# Reviewing a minibinder for a DUF7352 protein

A leucine that offers its backbone to a partner strand marks this site on the DUF7352 domain-containing protein from Emilbogenvirinae.

Target sequence: MRTIWKFTVPITDSQQIKVEGATVVGILAADLSSTKQLPLGSNDLRSMIDIWMIVETHPDSFEYVPIEIRGTGHPLHEERIRGCVQTIEGTRDHKHENVYMAMEAHIATIRDGGLVWHVFRGAFPSVQ

Starting minibinder, 63 residues: QRLESENATESQLELVARQVSARYGADGIDFRDNGLVLSVDGRPINLAVRKVGDYINLEPRKQ

All structures and binding outcomes here are computed, not measured.

That leucine is target Leu38. Binder Asp54, Ile56 and Leu58, in and just before strand 4, form backbone hydrogen bonds with target Leu40, Leu38 and Lys36, respectively. Every substitution is in the binder, and each trial builds on the running best.

## Trial 1: Y55D

Introducing Y55D decreases the binder's predicted affinity. Tyr55, on strand 4, rests against target Gln37 and Pro39, whereas the variant cannot be placed reliably. A small, charged side chain probably replaces that ring poorly, and the starting design stays.

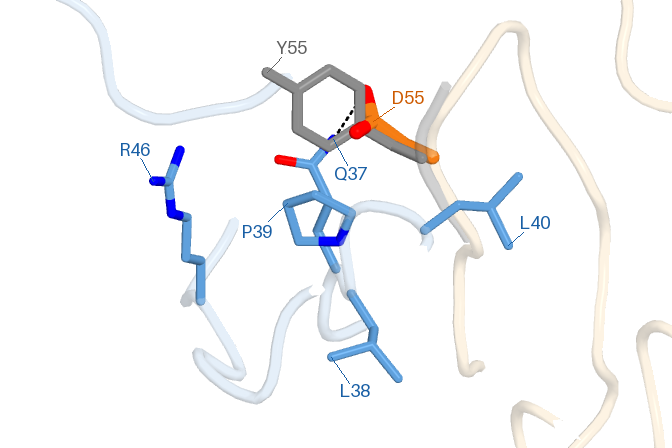
Y55D near target Gln37 and Pro39, with the old side chain gray, the new one orange and target residues blue. Here and below, any dashes link polar atoms that lie close in one sampled model; the discussion ignores those that don't recur across predictions.

## Trial 2: L15H, Y55F, L58I

For the binder carrying L15H, Y55F and L58I, predicted association is strongly favored over the running best. On helix 1, Leu15 has no lasting contact, but His15 hydrogen-bonds to target Asn43 and the Ser42 backbone. Phe55 and Ile58 keep their predecessors' contacts. Binder Arg23 gains a hydrogen bond to the target's Leu45 backbone, while binder Arg2 loses one to target Thr8.

Histidine plausibly suits this polar loop, though its effect is not isolated. All three substitutions carry forward.

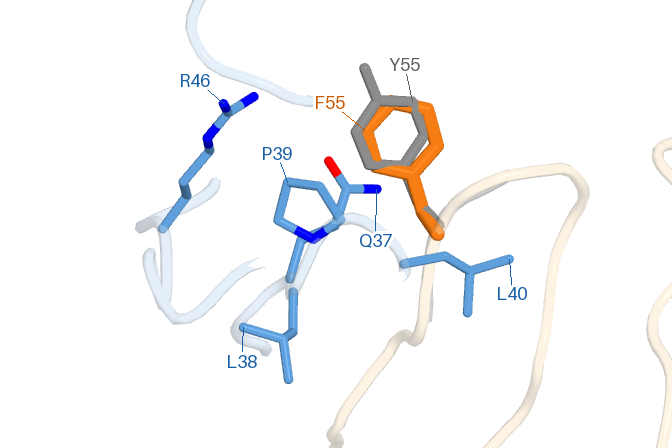
Y55F beside target Gln37 and Pro39.

## Trial 3: Y24Q, I58V, E59Q

Variant Y24Q/I58V/E59Q is predicted to be affinity-lowering and is dropped. Val58 keeps the backbone bond to target Lys36, and Gln59 still lies against target Thr35. Only binder Tyr24's glancing contact with Lys36 disappears, so the contacts explain little.

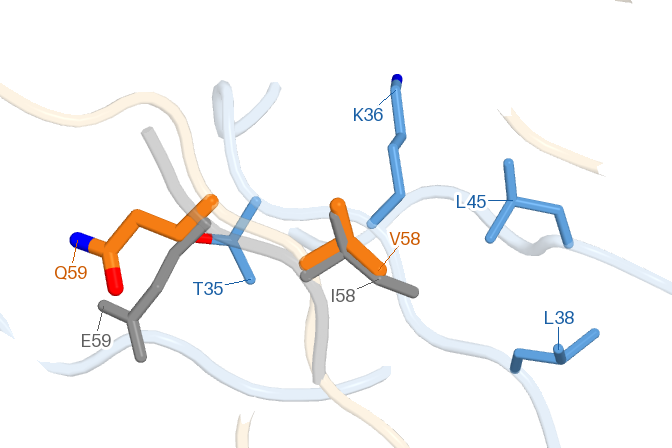
I58V and E59Q near target Thr35 and Lys36.

## Trial 4: V16A, R23H, I45L, K51A

Introducing V16A, R23H, I45L and K51A lowers modelled affinity. His23 still meets target Leu45 but lacks arginine's hydrogen bond, and Ala51 loses a faint contact with target Leu40. Ala16 still grazes target Leu38, and binder Leu45 stays off the interface. The set is dropped despite new packing by binder His15 and Val20, with no single cause evident.

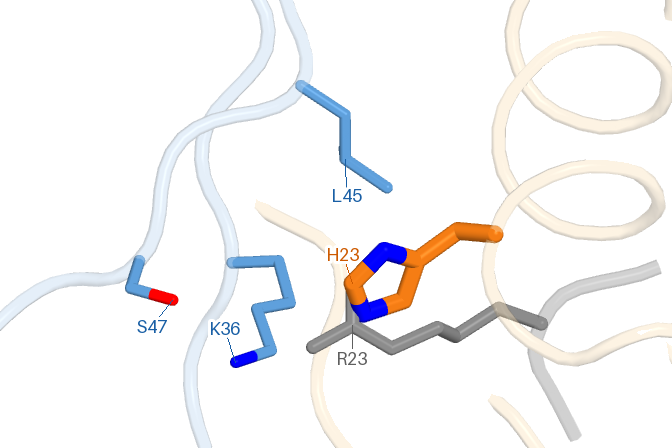
R23H near target Lys36 and Leu45.

## Trial 5: Q1E, Q19M, F55Y, E59Y

For the Q1E/Q19M/F55Y/E59Y variant, we'd expect binding on par with the running best, which stays. Met19 loses a hydrogen bond to target Asn43 but retains packing there and on Leu38. The other positions' contacts are unchanged, suggesting that either aromatic ring serves at binder position 55.

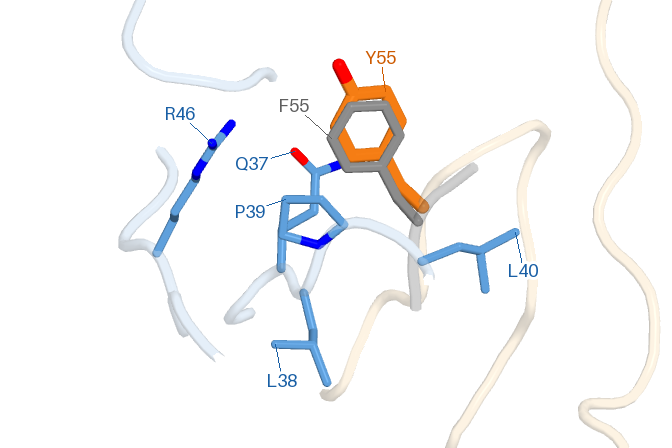
F55Y beside target Gln37 and Pro39.

## Trial 6: H15E, Q19V, A48S

The H15E/Q19V/A48S variant is predicted to bind about as well as the running best and is not kept. Glu15 loses histidine's hydrogen bonds and only skims target Ser42. Val19 sits against target Leu38 and Asn43 without glutamine's hydrogen bond, and Ser48 makes no stable contact. New packing of binder Tyr24 on target Leu45 may partly compensate.

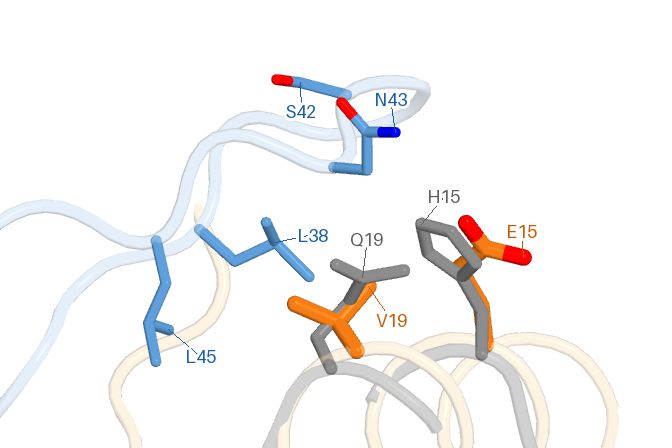
Q19V and H15E near target Leu38, Ser42 and Asn43.

## Trial 7: S11E

Introducing S11E leaves computed affinity essentially unchanged. Neither side chain at this helix 1 position engages the target, which likely explains why the charge is tolerated. Ser11 stays.

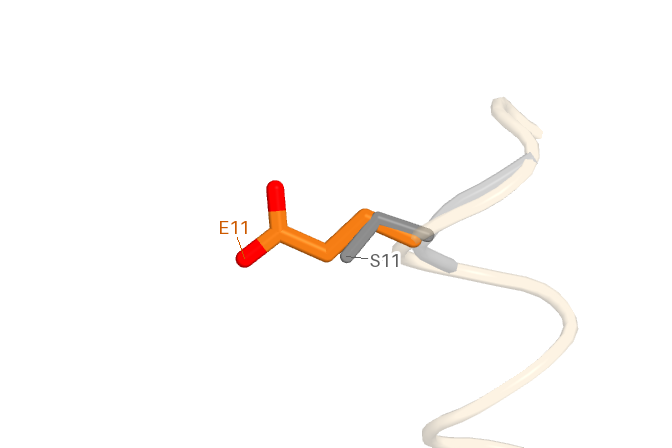
S11E, with no target residue near enough to draw.

## Trial 8: R2P, V20L, R23W

With R2P, V20L and R23W, modelled association is disfavored relative to the running best. Pro2 forfeits a salt bridge to target Glu20, and Trp23 loses the hydrogen bond to target Leu45 while still touching it. Fuller packing of Leu20 on that leucine apparently fails to compensate, and the set is discarded.

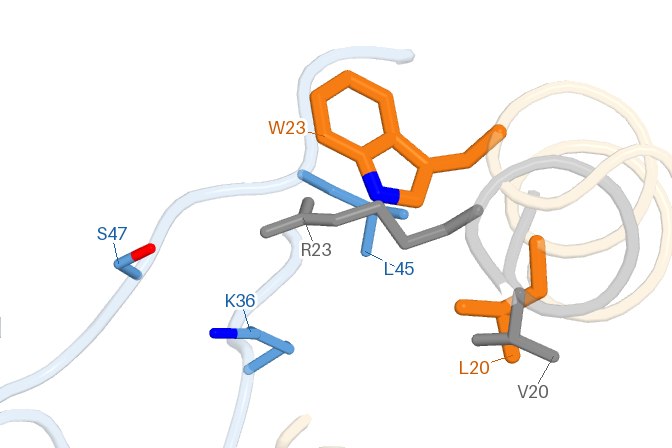
R23W and V20L near target Lys36 and Leu45.

## Trial 9: H15E, Q19V, S39D, K62R

Variant H15E/Q19V/S39D/K62R is predicted to be affinity-preserving. Glu15 trades histidine's hydrogen bonds for one to the target's Gly41 backbone, and Val19 again keeps only glutamine's packing. Asp39 and Arg62 lie outside the interface. The running best stands.

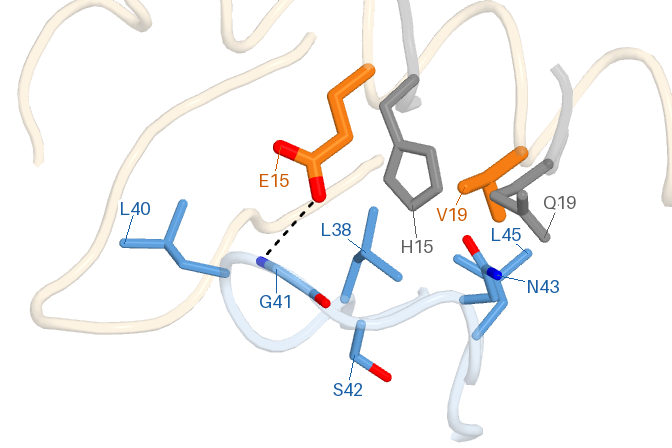
Q19V and H15E near target Leu38, Gly41 and Asn43.

## Trial 10: Q19V

Introducing Q19V alone raises predicted affinity, and it carries forward. Valine gives up the hydrogen bond to target Asn43 but still nestles against it and Leu38, so a compact nonpolar group seems to suit this spot. In trials 6 and 9, the shared H15E may have cancelled this gain.

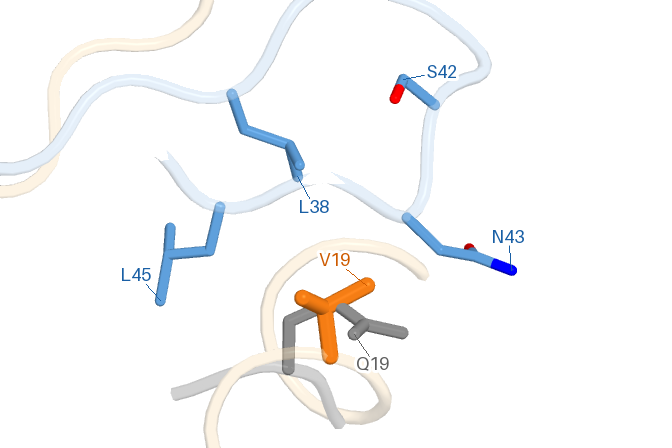
Q19V beside target Leu38 and Asn43.

## Trial 11: D54E

For the D54E variant, we'd expect binding similar to the running best's. Both residues bond to target Leu40 backbone to backbone, which a longer side chain need not disturb. Asp54 remains.

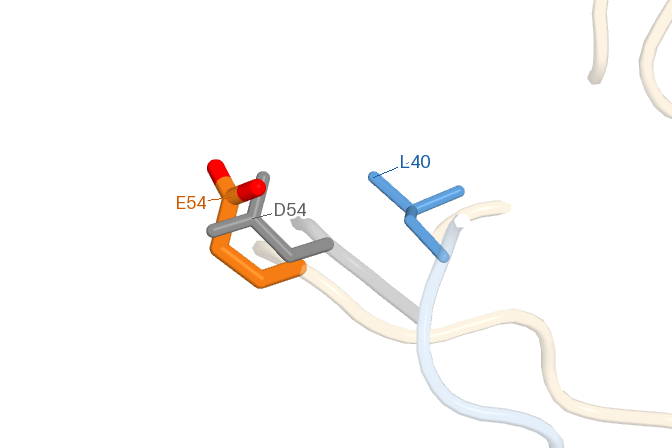
D54E beside target Leu40.

## Trial 12: H15R, R23Q, P60V

The H15R/R23Q/P60V variant is expected to bind far more weakly than the running best and is dropped. Arg15 keeps histidine's partners and adds target Leu38 and the Pro39 backbone. However, Gln23 loses the hydrogen bond to target Leu45, Val60 scarcely reaches target Ser34 where proline packed, and binder Gln12 leaves target Leu40. Any of these changes could contribute.

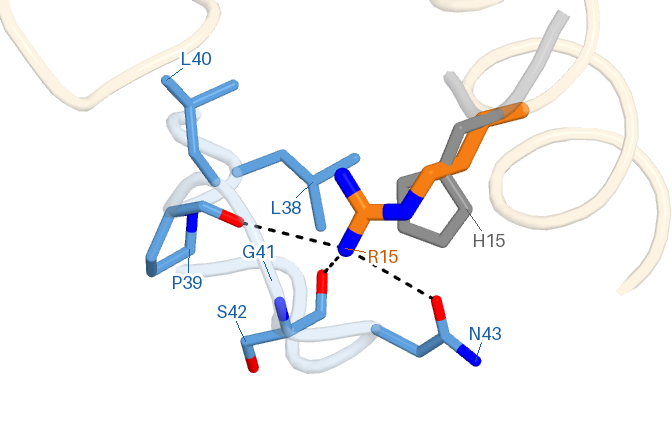
H15R near target Leu38, Pro39, Ser42 and Asn43.

## Trial 13: H15R, R23I, K51Q

Introducing H15R, R23I and K51Q sharply decreases predicted affinity, and none is kept. Arg15 again reaches target Leu38 and Pro39, but loses the Asn43 bond. Ile23 cannot form arginine's hydrogen bond, Gln51 still brushes target Leu40, and binder Gln12 again disengages. Both large losses combine H15R with replacing Arg23, so those effects cannot be separated.

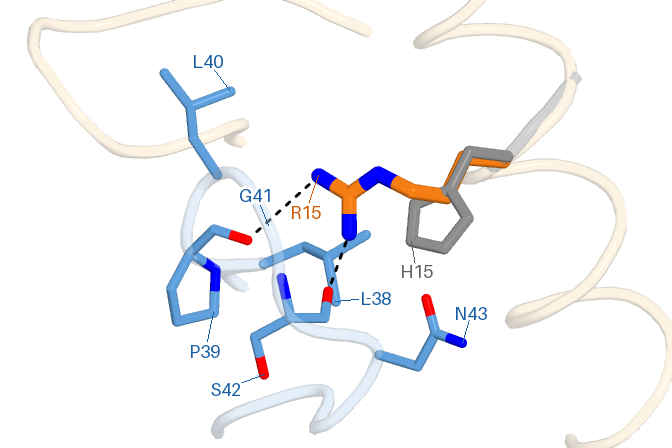
H15R near target Leu38, Pro39 and Ser42.

## Trial 14: N7P, I29V, D54E, N57L

For the binder carrying N7P, I29V, D54E and N57L, computed association is favored over the running best. Asn57 touches target Thr35 and hydrogen-bonds to Gln37, whereas Leu57 lies against target Gln37 and Met48. Binder Lys51 settles onto target Leu40 as binder Gln12 leaves it. Glu54 keeps its backbone bond, and Pro7 and Val29 make no lasting contact.

Nonpolar packing by Leu57 is a plausible but unproven cause. All four substitutions carry forward.

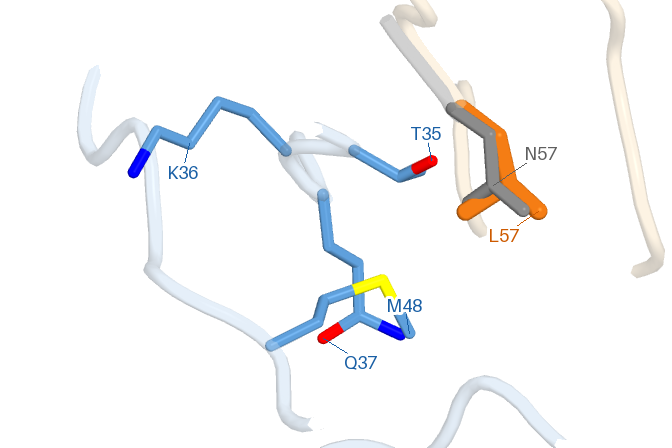
N57L near target Thr35, Gln37 and Met48.

## Trial 15: V19Q, R23E, E54Y

Variant V19Q/R23E/E54Y is computed to be affinity-lowering and is set aside. All three positions keep their contacts, while binder Lys51 leaves target Leu40 and binder Val20 meets target Leu45. Undoing Q19V probably contributes. Arg23 already lacks its hydrogen bond in the running best, so that bond cannot explain this loss.

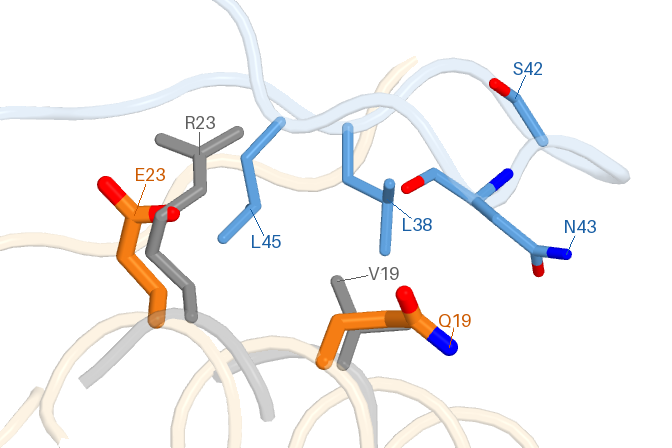
V19Q and R23E near target Leu38, Asn43 and Leu45.

## Trial 16: Y24M, E54V, I56M, L57Y

Introducing Y24M, E54V, I56M and L57Y keeps predicted affinity about level. Backbone pairing persists, Met56 adds packing on target Leu38, and Tyr57 adds target Thr35 and a hydrogen bond to Gln37. Binder Arg2 regains its salt bridge, but Met24 loses tyrosine's faint contacts and binder His15 its bond to target Asn43. Gains and losses may cancel, and the running best stands.

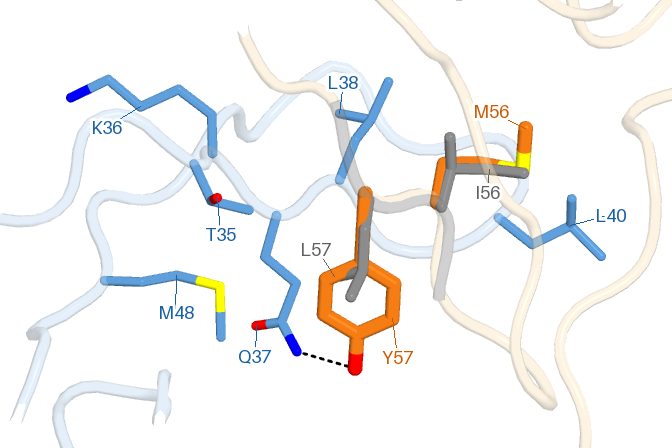
L57Y and I56M near target Gln37, Leu38, Leu40 and Met48.

## Trial 17: H15D, V16R, V19L

For the H15D/V16R/V19L variant, we'd expect much weaker binding than the running best's. The original residues face target Leu38, Ser42 and Asn43, but the variant finds no dependable binding position and is discarded. Added charge and bulk may disrupt this helix face.

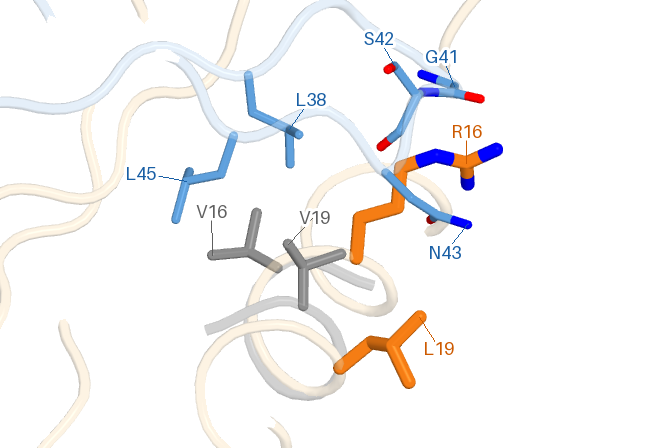
V19L and V16R, overlaid on the earlier design's pose, near target Leu38 and Asn43.

## Trial 18: E54R

The E54R variant is predicted to bind on par with the running best. The backbone bond to target Leu40 survives charge reversal, although binder Lys51 loses its packing there. The side chain appears to matter little, and Glu54 stays.

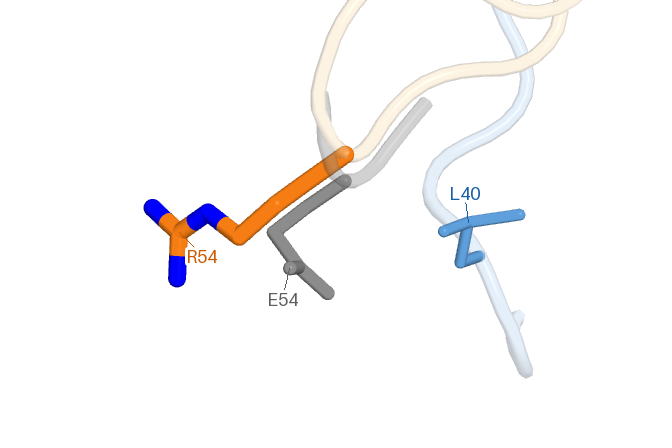
E54R beside target Leu40.

## What this target wants

The overall best design comes from trial 14: QRLESEPATESQLEHVARVVSARYGADGVDFRDNGLVLSVDGRPINLAVRKVGEFILIEPRKQ

It carries N7P, L15H, Q19V, I29V, D54E, Y55F, N57L and L58I. Its interface is confidently modelled, and its predicted binding is far better than the starting design's.

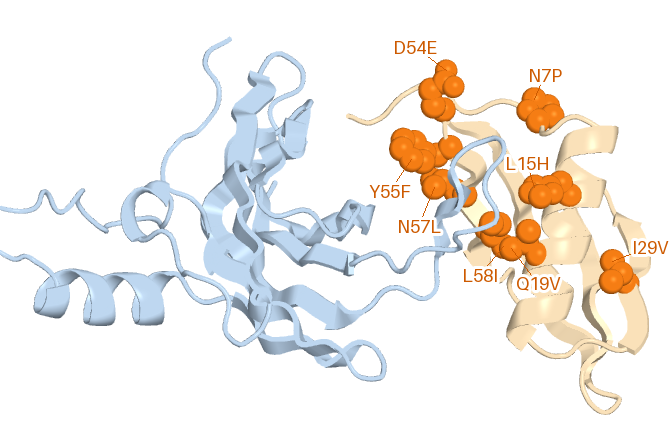
The final complex, with the target pale blue, the binder pale orange and side chains changed from the start as orange spheres.

The predictions favor backbone pairing of binder positions 54, 56 and 58 with target Leu40, Leu38 and Lys36, with varied side chains tolerated at 54. They favor an aromatic ring at 55 against target Gln37 and Pro39 and, less certainly, leucine at 57 against target Met48.

On the binder's helix, they favor compact valine at 19 against target Leu38, and probably histidine at 15, bonding to target Ser42 and Asn43. Binder Arg23 is worth keeping beside target Leu45, since every variant replacing it fares worse, though none changes it alone. The predictions argue against aspartate at 55 and, on evidence from combined substitutions only, against arginine at 15 or loading positions 15, 16 and 19 with charge and bulk.